# Substitutions at the interface between a nanobody and a DUF5348 protein

Target, a DUF5348 domain-containing protein from Clostridia: MREGRLGYNSSNRRYGILSSDLWIDTGLHCGECLQILMDGKWVQTRMEMDAARNWYLVGTPYRGDLEYIQARI

Starting binder, a nanobody (VHH) of 121 residues: EVQLVESGGRLVRTGGSLRLSCAASGRLSSISHVGWFRQAPGKEREVVAAISIRSGRTWHADFVKGRFTISRDNAKNTVYLQMNSLKPEDTAVYYCAAADLLFDGSLKSYWGQGTQVTVSS

A model of the two together, with the target as the first chain:
């Protein structure tokens, strides 16, 4: 799996994954699955956009401000 | 290192209003999000509303839109859930939860013990 931190990519307005300042994914699309590191475990989730155009992680309260979260795909 | 205490849950009639409080203490500097969850007997826990601490952006689940409002008072380290037009299906234990974004990018969750909300006909 490719691992890094969520980062907002202003050029495409999506959250991608950065590793050592390099995009290993330049921007996840709506419906794409990822894992985030939560309470010591890799938790499966999905990147989506709501009607107010906030990116969010399905099944979590994380809406907007998703930068720096440890993620892997 | 973070403690959350919910209060305000009680019995109310259908159509009534109630405000829940979540008081936070401890090391709060890296808390990224606070949310309200609920769990009715025999059902899975579900997210009701959330607020981003850094931006103040709020989110409310579709099943409570127009009826519930999350807000915060930074001076008191307290997050609120204003619940209006209550229905029997809102009966549940309501939990406050906080997400702490650690320096390594991992998330640590903290949960309160819950407060019972009961809506009678």
């Amino acid at each position: 799996m490719r691992e890094g931190r969520l980062g907002y990519n202003s050029s495409n307005r999506r959250y991608g994954i950065l590793s050592s300042d390099l995009w290993i994914d330049t921007g996840l699309h709506c419906g794409e699955c990822l894992q985030i590191l939560m309470d010591g475990k890799w938790v499966q989730t999905r990147m989506e956009m709501d009607a107010a155009r906030n990116w969010y992680l399905v099944g979590t309260p994380y809406r907007g401000d998703l930068e720096y979260i440890q993620a892997r795909i | 290192e973070v403690q959350l205490v919910e209060s305000g849950g009680r019995l109310v009639r259908t159509g009534g209003s109630l405000r829940l409080s979540c008081a936070a203490s401890g090391r709060l500097s890296s808390i990224s999000h606070v949310g309200w969850f609920r769990q009715a007997p025999g059902k899975e826990r579900e997210v009701v509303a959330a607020i981003s601490i850094r931006s103040g952006r709020t989110w409310h689940a579709d099943f409570v839109k127009g009826r519930f409002t999350i807000s915060r008072d930074n001076a008191k380290n307290t997050v609120y859930l204003q619940m209006n037009s209550l229905k029997p299906e809102d009966t549940a234990v309501y939990y406050c939860a906080a997400a702490d974004l650690l320096f390594d990018g991992s998330l640590k969750s903290y949960w309160g013990q819950g407060t019972q909300v009961t809506v009678s006909s």

None of these binders was made or assayed; all structures and outcomes are computed predictions. Residues are numbered sequentially along each chain, not by an antibody scheme.

The site comprised a target loop around Pro61, Tyr62 and Arg63, together with strands carrying Arg5, Leu37, Met38 and Tyr68 to Gln70. In the starting model, the binder's CDR1, CDR2 and framework met the loop, while CDR3 reached the strands through backbone hydrogen bonds and side-chain packing. Each mutant was made from, and compared with, the best design so far, initially the starting binder.

## Contacts along the target's strands and loop

Against the target, the L101T mutant was predicted to perform far worse than the starting design. Leu101, in CDR3, had packed against target Tyr68 and Ile69, and with threonine there the binder could not be placed confidently. Threonine is shorter, polar and branched at the beta carbon, so it may have covered this hydrophobic patch poorly.

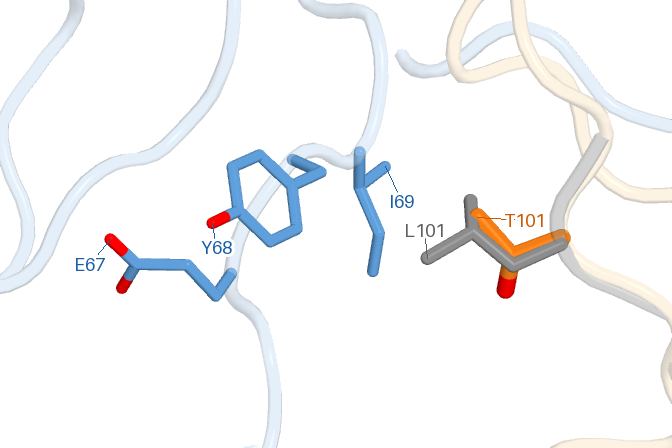
L101T near target Glu67, Tyr68 and Ile69, with the old side chain in gray, the new one in orange and target residues in blue. Dashes in these pictures mark polar contacts in a single prediction; only those that persist from model to model count as bonds in the text.

The H33D substitution was computed to destabilize binding. His33, in CDR1, had rested against target Tyr62 and hydrogen-bonded to the backbone of Gly64. The mutant gave no reliable complex. Aspartate probably sacrificed the ring packing while bringing a negative charge near target Asp65.

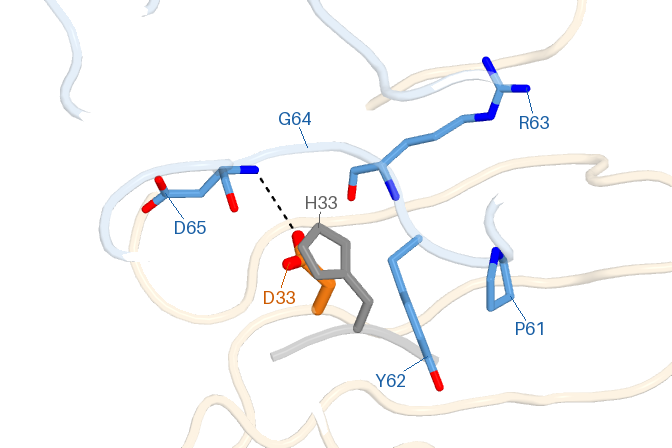
H33D beside the target loop from Pro61 to Asp65.

Following D104G, the binder was expected to bind more weakly. Asp104, in CDR3, had hydrogen-bonded through its backbone to target Arg5. Glycine could in principle keep that bond, yet the binding mode became uncertain. Added loop flexibility, or the loss of a negative charge near the arginine, may have been responsible.

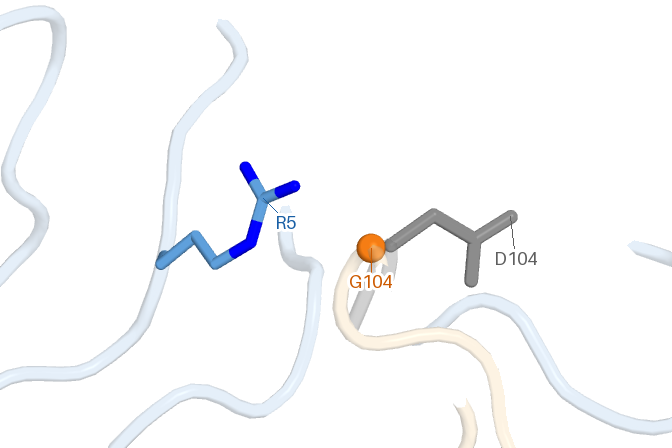
D104G with target Arg5.

The K108N mutant performed worse in the prediction than the best design so far. Lys108, in CDR3, had only grazed target Asp39, and the mutant had no well-defined placement. So slight a contact did not explain the result, although lysine may have offered a longer-range charge attraction that neutral asparagine lacks.

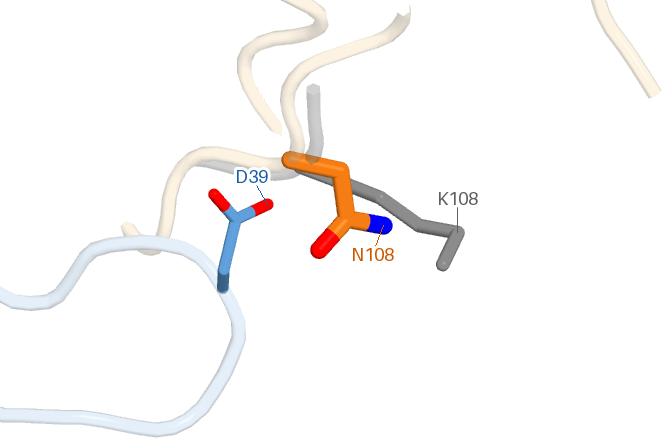
K108N with target Asp39.

L107W was modelled as destabilizing for binding. Leu107, in CDR3, had paired its backbone with those of target Leu37 and Asp39, and its side chain lay among Met38, Tyr62 and Ile69. No dependable arrangement emerged with tryptophan, whose large ring was probably hard to fit without disturbing the backbone pairing.

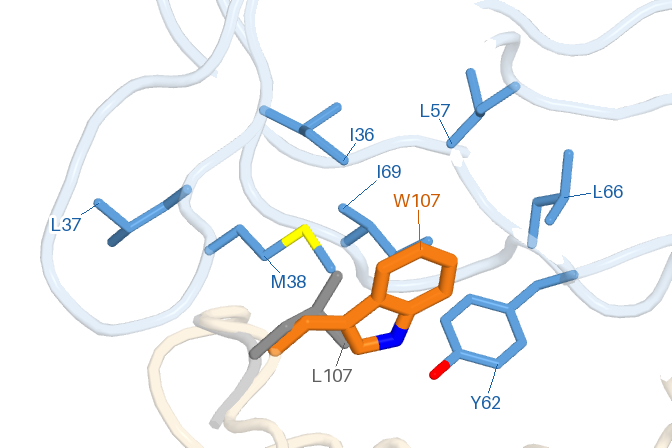
L107W among target residues including Leu37, Met38, Tyr62 and Ile69.

After W59D, predicted binding was weaker. Tryptophan at this CDR2 position had lain against target Arg63, and the aspartate mutant could not be positioned with confidence. Although aspartate is opposite in charge to arginine, the result suggested that a broad aromatic face mattered more here than a possible salt bridge.

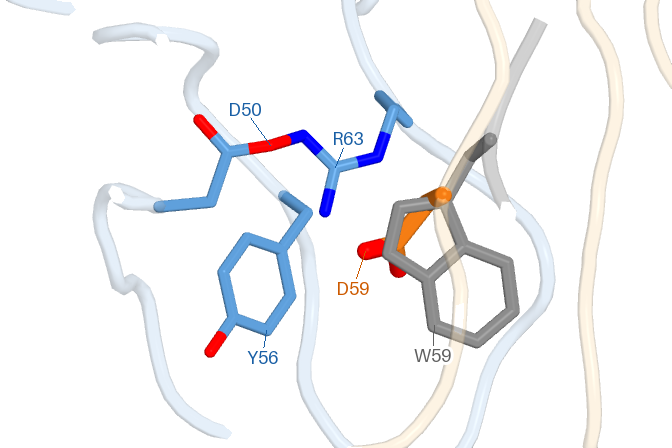
W59D with target Asp50, Tyr56 and Arg63.

The L101V mutant was predicted to perform far worse than the starting binder, which remained the best design so far. Where leucine had contacted target Tyr68 and Ile69, valine yielded no convincing complex. Because valine is nonpolar, polarity alone was unlikely to explain the threonine result. Both replacements are short and beta-branched, pointing to a need for leucine's reach or shape.

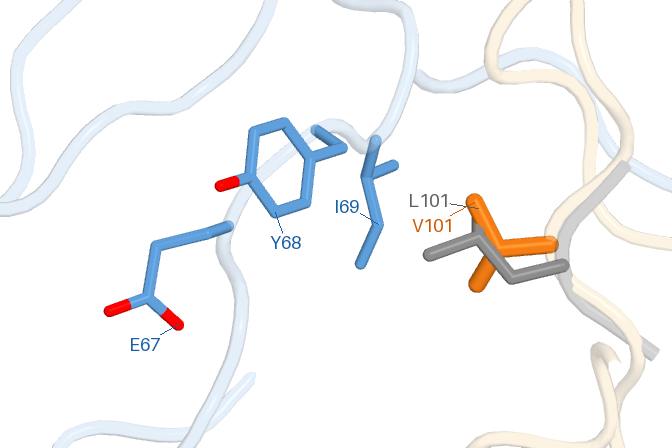
L101V near target Glu67, Tyr68 and Ile69.

## The surface around target Pro61 and Tyr62

The A99M substitution was computed to stabilize binding and was carried forward. Ala99, in CDR3, had touched only target Tyr62, whereas methionine also reached Met38 and Pro61. Its long, flexible, nonpolar side chain appeared to fill space that alanine left open. Elsewhere, binder Ser32 gained a hydrogen bond to target Tyr62, and binder His33 and Val47 gained packing against target Pro61 and Gly59, respectively.

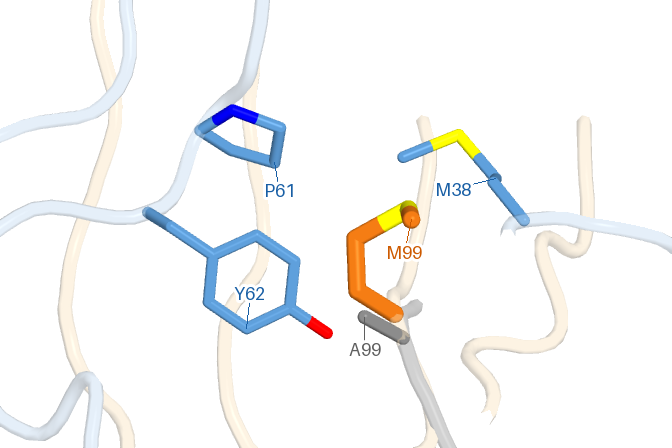
A99M with target Met38, Pro61 and Tyr62.

Following W59V, the binder was expected to bind more weakly than the A99M design. Valine still touched target Arg63, but binder Val47, in the framework, lost a contact with target Thr60. Taken with W59D, this suggested that a small side chain, whether charged or hydrophobic, could not replace the surface of the tryptophan ring.

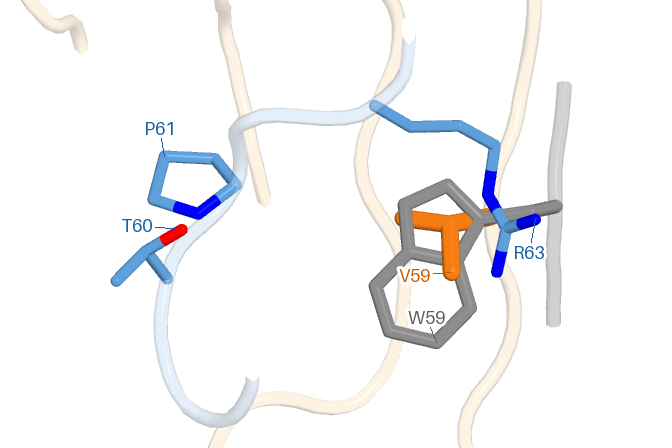
W59V with target Thr60, Pro61 and Arg63.

Against the target, the M99K mutant was predicted to fare far worse than the best design so far. Methionine had packed against target Met38, Pro61 and Tyr62, and lysine left the complex unresolved. Lysine is also long and flexible, so the likely cost was burying its charge against a largely nonpolar surface.

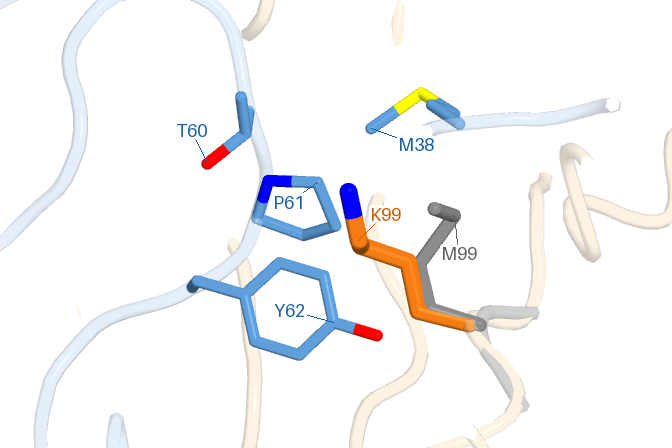
M99K laid onto the earlier design's pose, with target Met38, Thr60, Pro61 and Tyr62.

## CDR3 and the target surface beneath it

L107Q was modelled as strongly destabilizing for binding. The mutant had no trustworthy bound arrangement. Glutamine would put a polar amide where leucine had met target Met38, Tyr62 and Ile69, probably giving up hydrogen bonds to water without good replacements.

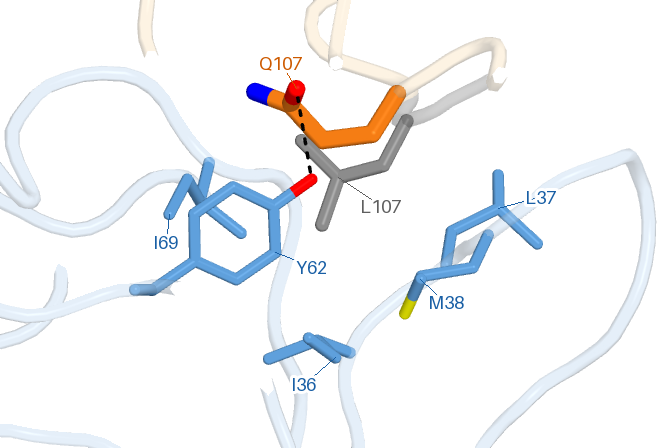
L107Q among target Ile36, Leu37, Met38, Tyr62 and Ile69.

With G105H, the binder was expected to bind far more weakly. Gly105 had formed a backbone-to-backbone hydrogen bond with target Gln70, and the histidine mutant could not be placed reliably. Such pairing brings the chains close together, and there may have been no room for a ring.

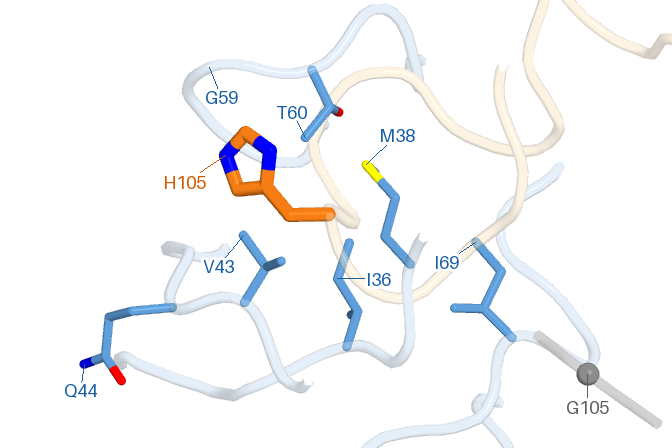
G105H laid onto the earlier design's pose, with target residues including Ile36, Met38 and Ile69.

The L107I mutant was predicted to outperform the best design so far, which then became A99M/L107I. Isoleucine kept the backbone bonds to target Leu37 and Asp39 and the packing against Met38, Tyr62 and Ile69. These unchanged contacts did not explain the gain. Unlike tryptophan or glutamine, isoleucine preserves both leucine's size and its nonpolar character, and its branching may have suited the extended backbone.

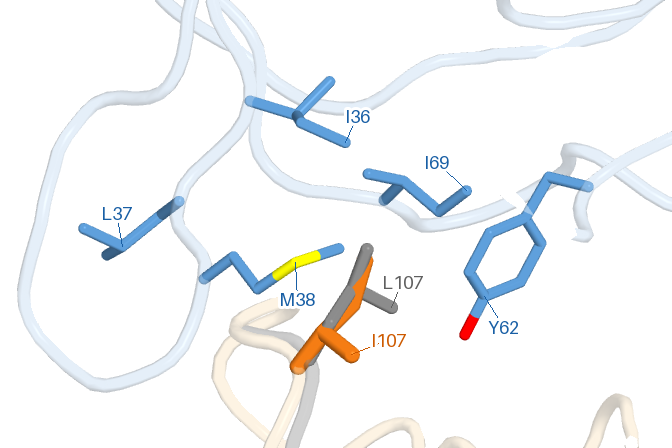
L107I among target Ile36, Leu37, Met38, Tyr62 and Ile69.

The L102R substitution was computed to be roughly neutral for binding and was not kept. Neither leucine nor arginine made lasting contact with the target, which probably explained why this CDR3 position tolerated so large a change in chemistry.

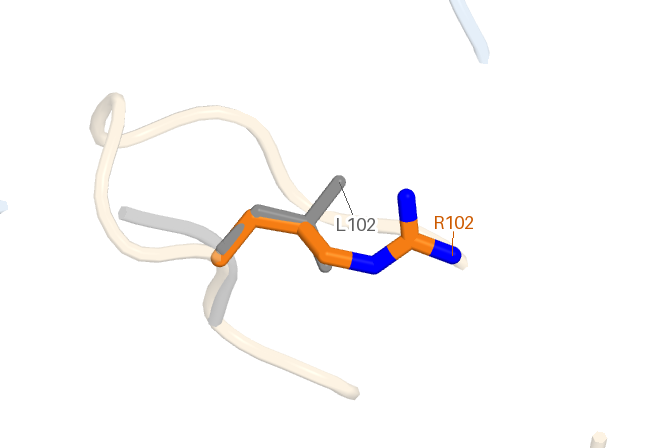
L102R, with no target residue close enough to be drawn.

Following M99I, predicted binding was far weaker. Isoleucine contacted target Pro61 and Tyr62, as methionine did in this background. Binder Ile107 gained packing against target Ile36, but binder Ser32 lost its hydrogen bond to target Tyr62. These shifts only partly accounted for so large a drop; branching close to the backbone may have disturbed the fit around the tyrosine.

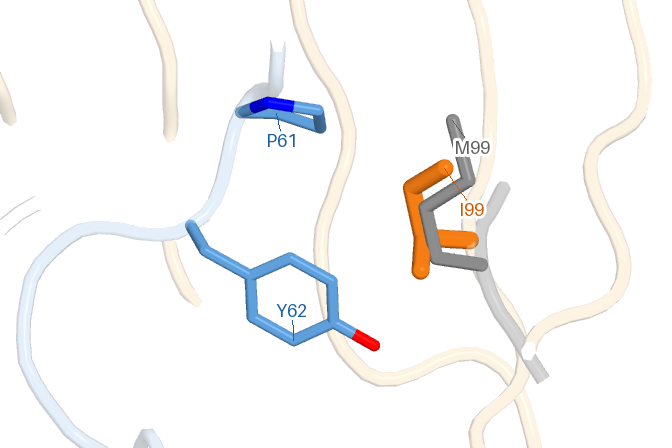
M99I with target Pro61 and Tyr62.

The G105S mutant performed far worse in the prediction than the best design so far. Serine kept the backbone bond to target Gln70, packed against that residue and hydrogen-bonded to the backbone of target Tyr68, with which binder Leu101 also gained contact. However, hydrogen bonds were lost between binder Ser55 and target Asp65, and between the backbone of binder Phe103 and target Arg5. Even a small side chain appeared to shift the binder at a cost that local gains did not repay.

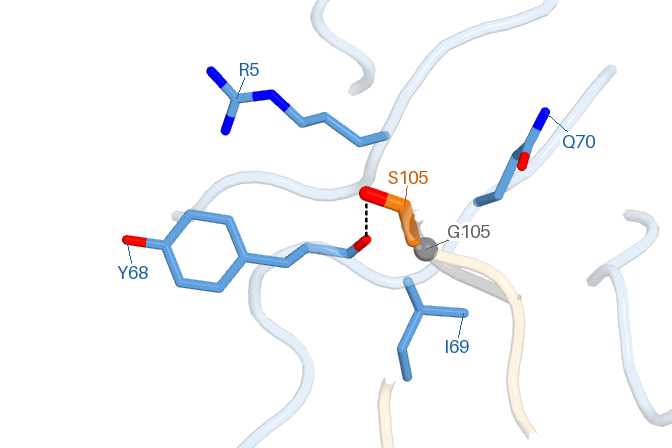
G105S with target Arg5, Tyr68, Ile69 and Gln70.

## The CDR1 and CDR3 sides of the interface

G35A was modelled as stabilizing for binding and was retained alongside A99M/L107I. Gly35, in CDR1, had scarcely reached target Pro61, whereas alanine packed against it, probably filling a small gap with its methyl group. Binder Trp59 also gained contact with Pro61, and binder Met99 regained target Met38. Hydrogen bonds were lost from binder His33 to the target Gly64 backbone and from binder Ser52 and Ser55 to target Asp65, suggesting that closer packing outweighed them.

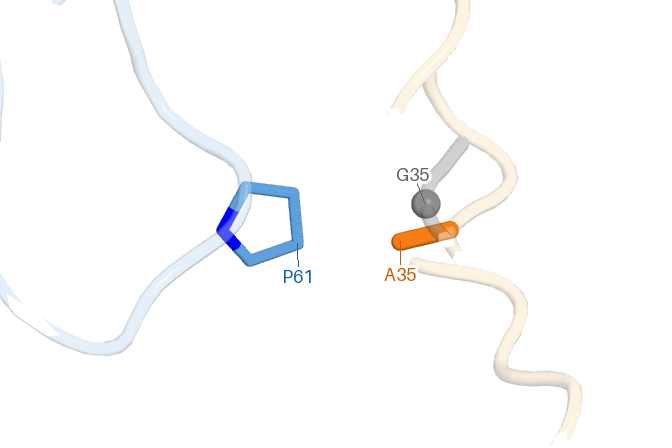
G35A with target Pro61.

After I31L, the binder was expected to bind more strongly, and the substitution was carried forward. Neither residue at this CDR1 position contacted the target consistently. In the binder's framework, Val47 gained packing against target Thr60 and Phe37 lost its contact with target Pro61. The contacts offered no clear explanation, although an indirect effect on the shape of CDR1 was possible.

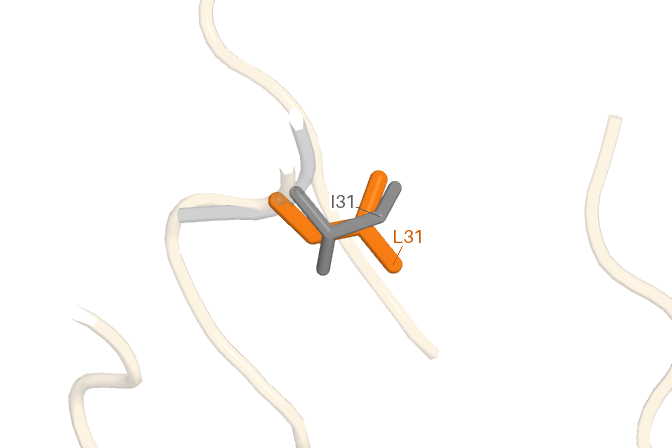
I31L, with no target residue near enough to be drawn.

Against the target, the G105E mutant was predicted to perform far worse than the best design so far. Glycine had paired with the backbone of target Gln70, and glutamate produced no credible complex. Since histidine, serine and glutamate differ widely in size and charge, the position probably depended on glycine's lack of a side chain or on the backbone angles it permits.

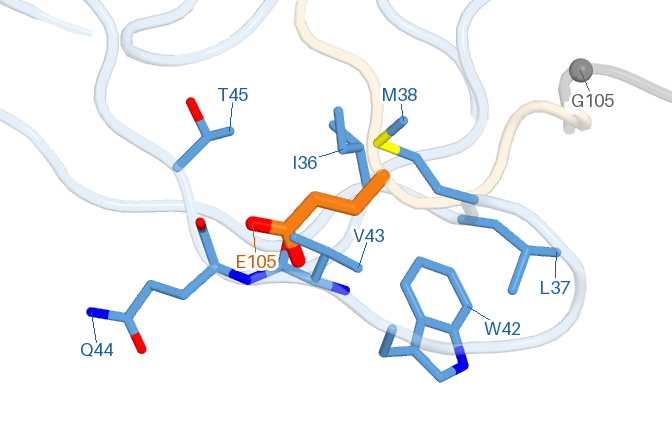
G105E laid onto the earlier design's pose, with target Ile36 to Met38 and Trp42 to Thr45.

## The interface as a whole

The best design overall carried I31L/G35A/A99M/L107I. It was predicted to perform far better than the starting binder, and its interface was modelled with confidence.

Final sequence: EVQLVESGGRLVRTGGSLRLSCAASGRLSSLSHVAWFRQAPGKEREVVAAISIRSGRTWHADFVKGRFTISRDNAKNTVYLQMNSLKPEDTAVYYCAAMDLLFDGSIKSYWGQGTQVTVSS

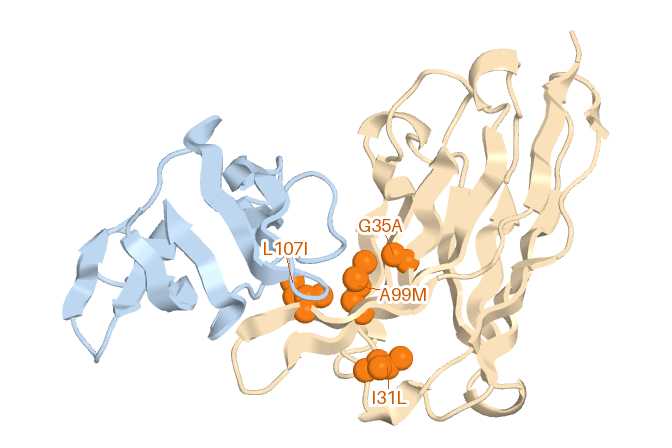
The final complex, with the target in pale blue, the binder in pale orange and side chains that differ from the start as orange spheres.

Along the target's strands, the predictions favored a CDR3 held by its backbone. Binder Phe103 and Asp104 bonded to target Arg5, Gly105 to target Gln70, Ile107 to target Leu37 and Asp39, and Ser109 to target Asp39. This arrangement did best with glycine at 105, leucine at 101 against target Ile69, and a medium-sized aliphatic residue at 107, preferably isoleucine. Asp104 and Lys108 were each preferred to the one alternative tried, while position 102 tolerated arginine.

Around target Pro61 and Tyr62, the predictions favored close, largely nonpolar packing from the binder: unbranched methionine at 99, alanine at 35, the histidine ring at 33, and tryptophan at 59, which also covered target Arg63. In the final model, binder Ser32 hydrogen-bonded to target Tyr62 and binder Arg54 formed a salt bridge with target Asp65, although neither position was varied. Leucine was preferred at 31 without steady contact.

The predictions argued against adding a side chain at binder position 105, short beta-branched residues at 101, lysine or isoleucine at 99, bulky or polar residues at 107, aspartate at 33 and small residues at 59. They favored modest nonpolar substitutions that refined the fit and left the CDR3 backbone pairing intact.